The target was an RNA polymerase sigma factor from Clostridia, possibly a single domain of it: MCPQQATDENYVGKMPNDEKLDEKIIKQVLSGDTGAFAIIVDRYKNRVFTMAYRMLSSREEAEDVSQETFIKIYRSLKTYDAGRTKFSTWVYRITYNLCIDYLRKRKEAAPLEEDILAASSGTPEEITEARDSAVRLHQAVQNLPEEYRVPLMLFHFQGLSYQEICRVLNVPMSIVKNRLFRARKLLREKLDGGEGSGM

The starting binder was a nanobody, numbered here sequentially along its chain: QVQLQESGGGLVQPGGSLRLSCAASGFTFSTSAMRWYRQAPGEEREFVAFISPSGSLTNYADSVKGRFTISRDNGKNTLYLQMNSLKPEDTAVYFCVALQLTAPPSWGQGTQVTVSS

Predicted structure:
Amino acid sequence: MCPQQATDENYVGKMPNDEKLDEKIIKQVLSGDTGAFAIIVDRYKNRVFTMAYRMLSSREEAEDVSQETFIKIYRSLKTYDAGRTKFSTWVYRITYNLCIDYLRKRKEAAPLEEDILAASSGTPEEITEARDSAVRLHQAVQNLPEEYRVPLMLFHFQGLSYQEICRVLNVPMSIVKNRLFRARKLLREKLDGGEGSGM
Amino acid sequence: QVQLQESGGGLVQPGGSLRLSCAASGFTFSTSAMRWYRQAPGEEREFVAFISPSGSLTNYADSVKGRFTISRDNGKNTLYLQMNSLKPEDTAVYFCVALQLTAPPSWGQGTQVTVSS
Repeated sequence: MCPQQATDENYVGKMPNDEKLDEKIIKQVLSGDTGAFAIIVDRYKNRVFTMAYRMLSSREEAEDVSQETFIKIYRSLKTYDAGRTKFSTWVYRITYNLCIDYLRKRKEAAPLEEDILAASSGTPEEITEARDSAVRLHQAVQNLPEEYRVPLMLFHFQGLSYQEICRVLNVPMSIVKNRLFRARKLLREKLDGGEGSGM
Repeated sequence: QVQLQESGGGLVQPGGSLRLSCAASGFTFSTSAMRWYRQAPGEEREFVAFISPSGSLTNYADSVKGRFTISRDNGKNTLYLQMNSLKPEDTAVYFCVALQLTAPPSWGQGTQVTVSS
């Protein structure tokens, strides 16, 4: 009995997982059902935006990157190779590369920091401890050098495995592990030195 | 001192369900991302699921996607893993893992899940 024929003719066993569902939708889009691409957008829009926002610290730029990411996915969809990588990893790599392009453009233009300071909210003080801790944590992460900040955000906030991070950043596993170790060390020095409450 | 105490493991038949809990203390739970890992006999520890500090973002290993659901209750400092449609290959010790940004991950002692006909 040929396993390939049994698999093709008699679908038995596991329900399709997210990766296999992505591949089915991709085939629909490539066969001319361009409306099916909206399903890809709905499945990935929050993940893409969250990654872009954490990398760029700008809602406006994260919205721009999100839009550009899906345009690039659509235009490059025929080049996606499921045999080489998961679609989700491929999406994150596109998102990462666009975010890097935005960060490089910032170095050639006025610092974004000025825009953040000028956009003061005027919110009342006496914010909850959780909100204050979240702000301090966000700021500490954003102050990390990019090479430590990005792997930390992918692992801690986006939940990627070490293998997925290797593929997104195109670096060896040993470098991912070393950068995470150093990122944690740098954050420990920053946060421990800034005692806010009575310890 | 970070403390993670898993519970809810046990013996279950294929197709059954279990809900794991992890009670957390000794750190600020609401700002920590959390993960579940598992380890079958003779195997390395395997990623199962991730949840962000707010609970707004989750990620799953392909082998459990669609069957397992990670959740958290920051008011009770508790992490959960709902496991449905269990299979014999899900048999493992399940570990709760806290990701603190300033320290290596903290691991619980684990709870045994056995899926056997």

All structures were computed, and every verdict on whether a swap strengthened, weakened or maintained binding was a prediction rather than a measurement.

The first trial made the swap Ser52Asp in the binder's CDR2 loop, where serine had no consistent contact with the target. Predicted binding was essentially unchanged, and the starting design remained the running best. The aspartate formed a salt bridge with target Arg54, but the binder shifted and its Leu99 came away from target Phe155, so a gain and a loss may have cancelled.

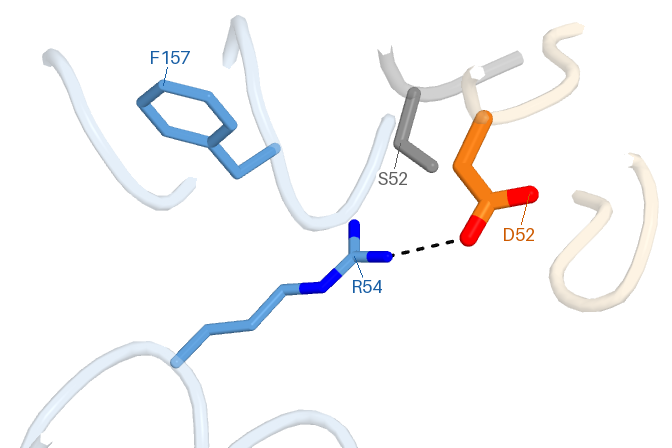
Ser52Asp near target Arg54 and Phe157, with the old side chain gray, the new one orange and target residues blue. Only one of the repeated predictions is pictured each time, with dashes for its possible hydrogen bonds; only those that persist from model to model count as bonds in the text.

Leu101Met altered a CDR3 residue that lay against a largely hydrophobic patch of the target: Leu137, Leu152, His156, Phe157 and Leu187. The swap made no appreciable difference to predicted binding and was dropped. Methionine reached Val141 in place of Leu187 and kept the other contacts, apparently exchanging one nonpolar fit for an equivalent one.

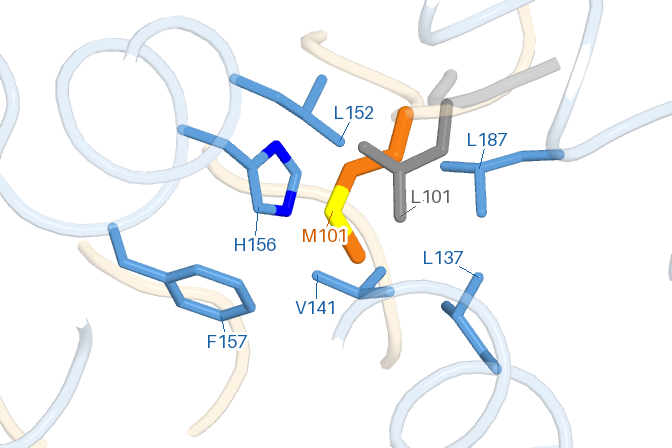
Leu101Met among target Leu137, Val141, Leu152, His156, Phe157 and Leu187.

In CDR1, Thr31Asn replaced a threonine that only grazed target Leu137 and His156. Predicted binding stayed level, so threonine was retained. Asparagine merely brushed target Ser133, while the binder's Lys65 picked up a contact with target Asn17. Neither small polar residue seemed to contribute much from this position.

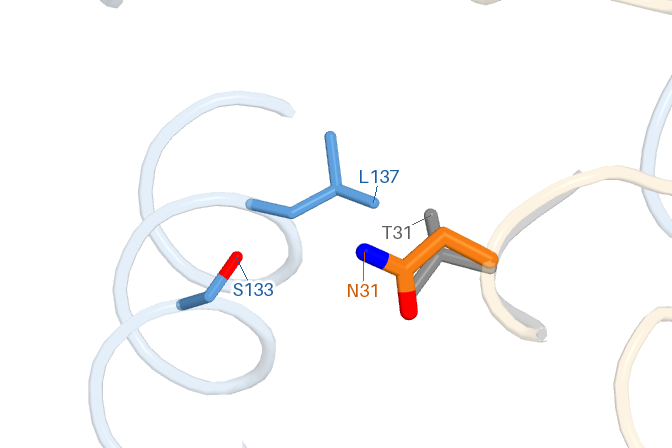
Thr31Asn beside target Ser133 and Leu137.

Phe50Asn removed a CDR2 aromatic ring that rested across target His156, Phe157, Gln158 and Gly159. Predicted binding was weaker, and the swap was rejected. The variant could not be placed reliably on the target, leaving its contacts unknown. A short polar amide probably could not replace the broad surface of the ring.

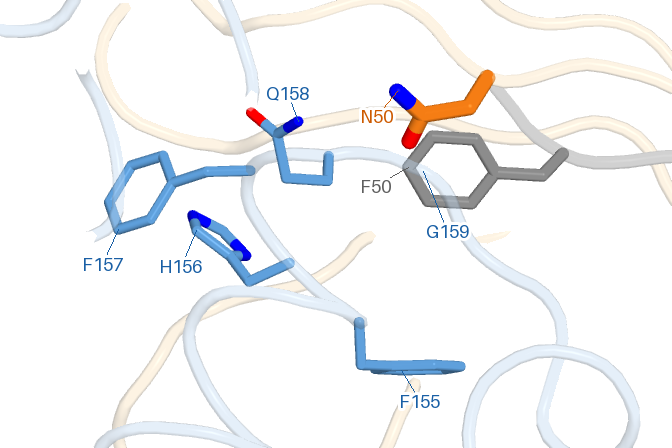
Phe50Asn beside the target stretch from Phe155 to Gly159.

The next trial, Leu99His, changed a CDR3 leucine in contact with target Phe155 and His156. Predicted binding became much stronger, and this variant became the running best. Histidine still lay against Phe155, and there was now a backbone hydrogen bond to His156. The binder repositioned, and its Arg35 lost a packing contact with target Gly159. A flat, polar ring may have suited this spot by preserving the packing while allowing a geometry that supported the hydrogen bond.

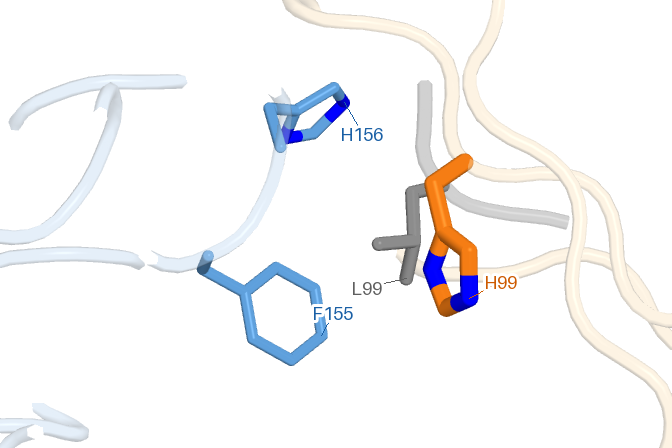
Leu99His with target Phe155 and His156.

With His99 in place, Thr31Phe enlarged a residue that now touched target Leu137. No clear change in predicted binding followed, and the swap was set aside. The ring covered Ser133 and Ala134 as well as Leu137, but the binder moved and its Asn59 lost a hydrogen bond to the backbone of target Gly159. That loss may have offset the added packing.

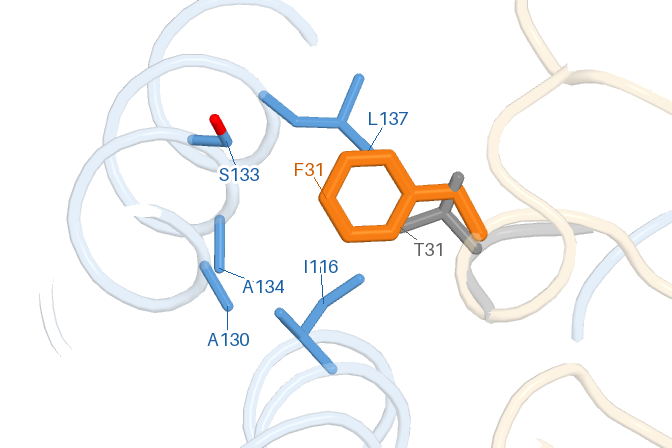
Thr31Phe near target Ile116, Ala130, Ser133, Ala134 and Leu137, with the old binder superimposed on the new pose.

Phe50Leu put an aliphatic side chain in place of the ring, which in the running best contacted target His156, Gln158 and Gly159. Predicted binding was much weaker, and no dependable model of the complex emerged. Phenylalanine stayed. Since both asparagine and leucine had fallen short, the position probably needed the size or flatness of the ring, and hydrophobicity alone was insufficient.

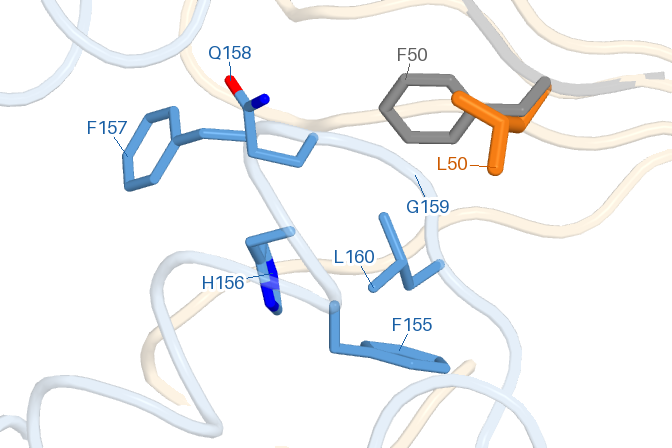
Phe50Leu beside target Phe155 through Leu160, with the variant superimposed on the earlier design's pose.

Leu101Lys introduced a positive charge where leucine met target Leu137, Leu152, His156, Phe157 and Leu187. The variant had far weaker predicted binding and was discarded. Its position on the target was uncertain, but a likely explanation was the cost of removing a charged amino group from water and setting it among mostly nonpolar side chains.

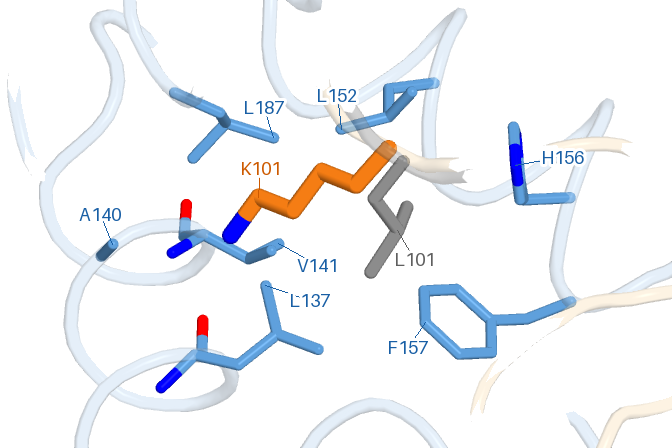
Leu101Lys, superimposed on the earlier design's pose, among target Leu137, Ala140, Val141, Leu152, His156, Phe157 and Leu187.

Gln100Glu added a negative charge to a CDR3 residue that made only glancing contact with target His156. Predicted binding held steady, and the running best stood. In a shifted pose, glutamate skimmed His156 and Arg184 without forming a salt bridge, so its charge presumably found little to act on.

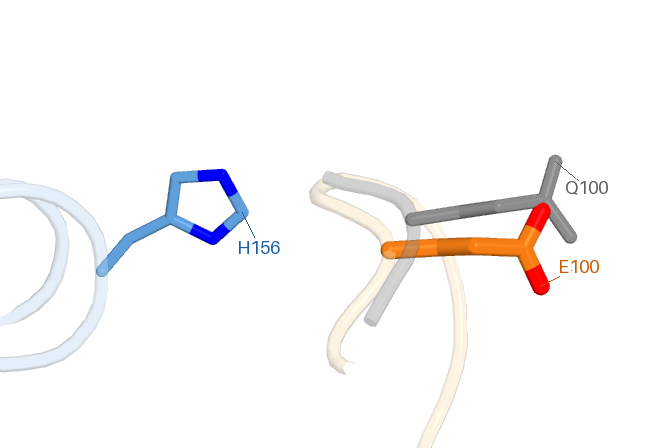
Gln100Glu next to target His156.

Leu101Pro exchanged the leucine on the target's hydrophobic patch for a compact, rigid residue. Predicted binding was about the same, and leucine was kept. Proline touched only target Leu137. As the binder moved, its Thr31 gained contact with target Ser133 and its Asn59 lost the hydrogen bond to Gly159. The contacts did not explain why so much packing could be given up without penalty.

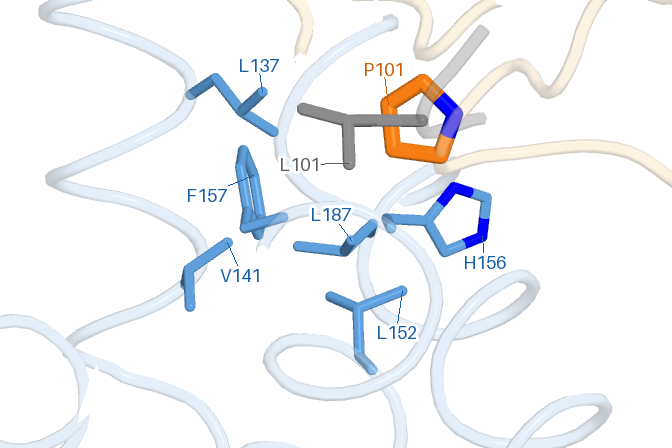
Leu101Pro with target Leu137, Val141, Leu152, His156, Phe157 and Leu187.

Thr102Val replaced a hydroxyl with a methyl group in CDR3, where threonine lay against target Leu187 and Arg188 and made a backbone hydrogen bond to the latter. The swap was neutral for predicted binding and was not adopted. Valine, which has nearly the same shape, preserved all these interactions despite a shift in pose, suggesting that the hydroxyl was dispensable.

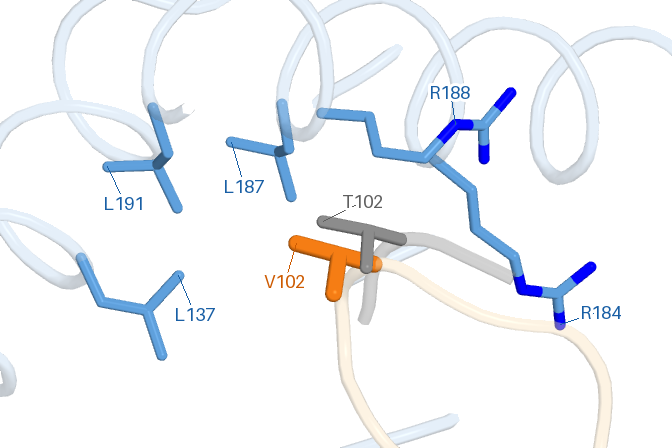
Thr102Val near target Leu137, Arg184, Leu187, Arg188 and Leu191.

Ser52Asp was then tried on the design carrying His99, in which the serine lightly touched target Phe157. Predicted binding was stronger, and the variant with both swaps became the running best. Aspartate rested against Phe157, and a change in pose brought the binder's Lys65 onto target Asp18. The Arg54 salt bridge of the first trial did not appear. The benefit therefore probably came from a better overall fit, available only once His99 had repositioned the binder.

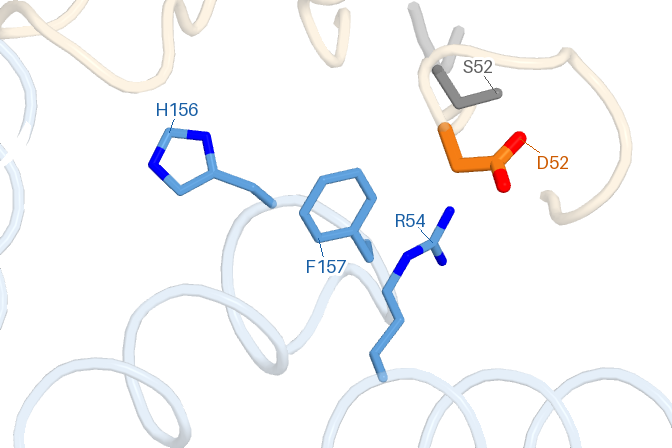
Ser52Asp with target Arg54, His156 and Phe157.

Leu101Ile moved the branch point of a side chain that now contacted target Leu137, Leu152, His156 and Phe157. This gave weaker predicted binding, so leucine remained. Isoleucine kept those partners and added Leu187, and in the altered pose the binder's Thr31 gained a backbone hydrogen bond to His156 while its Phe47 reached target Tyr11. However, binder Arg35 lost its hydrogen bond to the backbone of target Leu160, and Lys65 left Asp18. Accommodating the new shape may have cost more elsewhere than it gained locally.

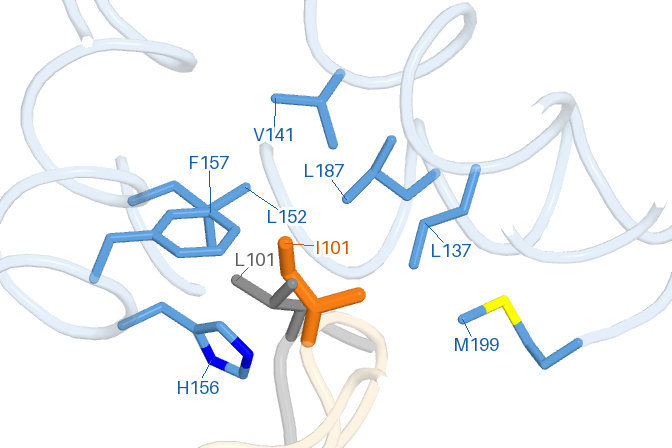
Leu101Ile with target Leu137, Val141, Leu152, His156, Phe157, Leu187 and Met199.

Thr31Phe was revisited with both His99 and Asp52 present, the threonine now lying against target Ala134 and Leu137. Predicted binding came out weaker, and the swap was rejected. The ring again covered Ser133, Ala134 and Leu137, but the binder shifted and Lys65 lost its packing against target Asp18. An unfavorable approach between binder Asp62 and target Glu19 also disappeared, evidently without compensating. In both trials, the bulky ring seemed to gain local contact at the expense of a distant one.

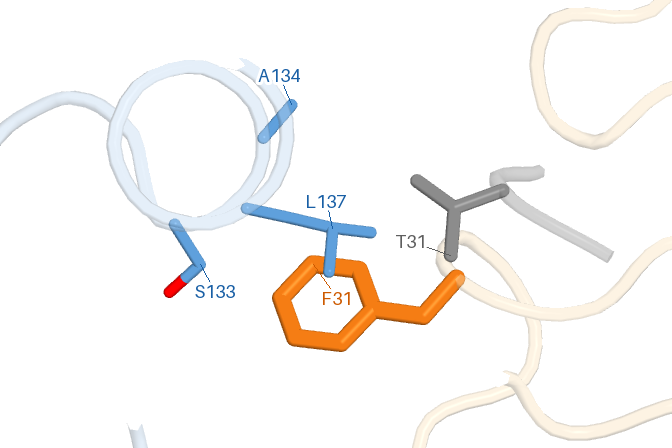
Thr31Phe beside target Ser133, Ala134 and Leu137.

Ser56Gly removed a CDR2 side chain that had no lasting contact with the target. Predicted binding was little affected, and serine was retained. The pose changed, but glycine likewise made no consistent contact, as expected for a position outside the interface.

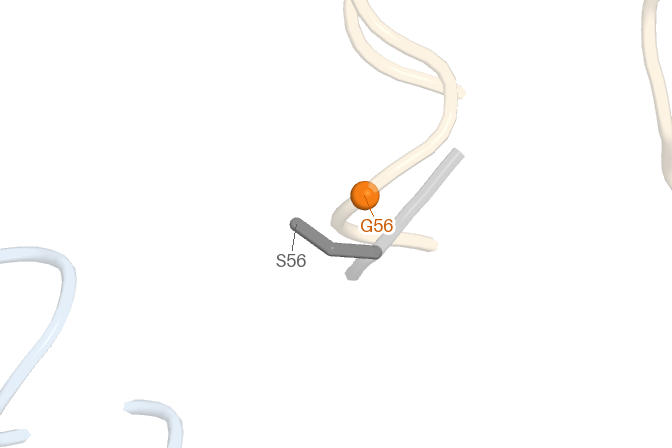
Ser56Gly, with no target residue near enough to be drawn.

The best design overall carried Leu99His and Ser52Asp. Its predicted binding was much stronger than that of the starting nanobody, although the modelled interface was only moderately certain.

Its sequence was: QVQLQESGGGLVQPGGSLRLSCAASGFTFSTSAMRWYRQAPGEEREFVAFIDPSGSLTNYADSVKGRFTISRDNGKNTLYLQMNSLKPEDTAVYFCVAHQLTAPPSWGQGTQVTVSS

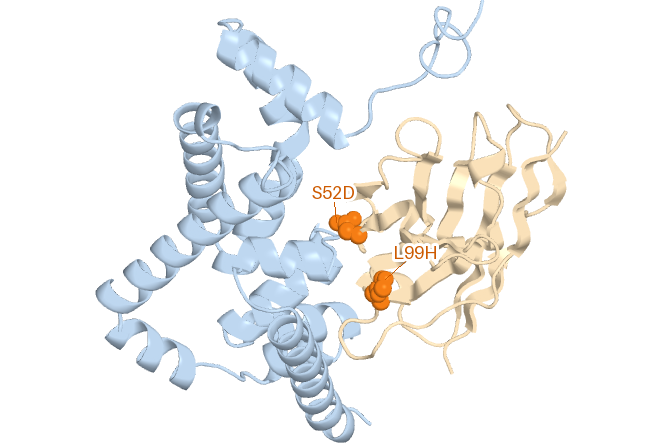
The whole final complex, with the target pale blue, the binder pale orange and the side chains that differ from the start as orange spheres.

Taken together, the predictions favored a binder centered on the target stretch from Phe155 to Leu160. They favored an aromatic ring at binder position 50 to span that stretch, histidine at 99 against Phe155 with a backbone hydrogen bond to His156, and, once His99 was present, aspartate at 52 against Phe157. Binder Arg35 and Asn59 hydrogen-bonded to the backbone of the same stretch, and Lys65 paired with target Asp18, though none of these was varied. Position 101 suited an uncharged, nonpolar residue facing the patch around target Leu137 and Leu152, with methionine and proline matching leucine in the designs where they were tried. At 102, either threonine or valine served against target Leu187 and Arg188. The predictions disfavored a smaller, nonaromatic residue at 50, lysine or isoleucine at 101, and, in the final design, a bulky ring at 31. Extra local contacts were not enough when the resulting pose gave up interactions elsewhere.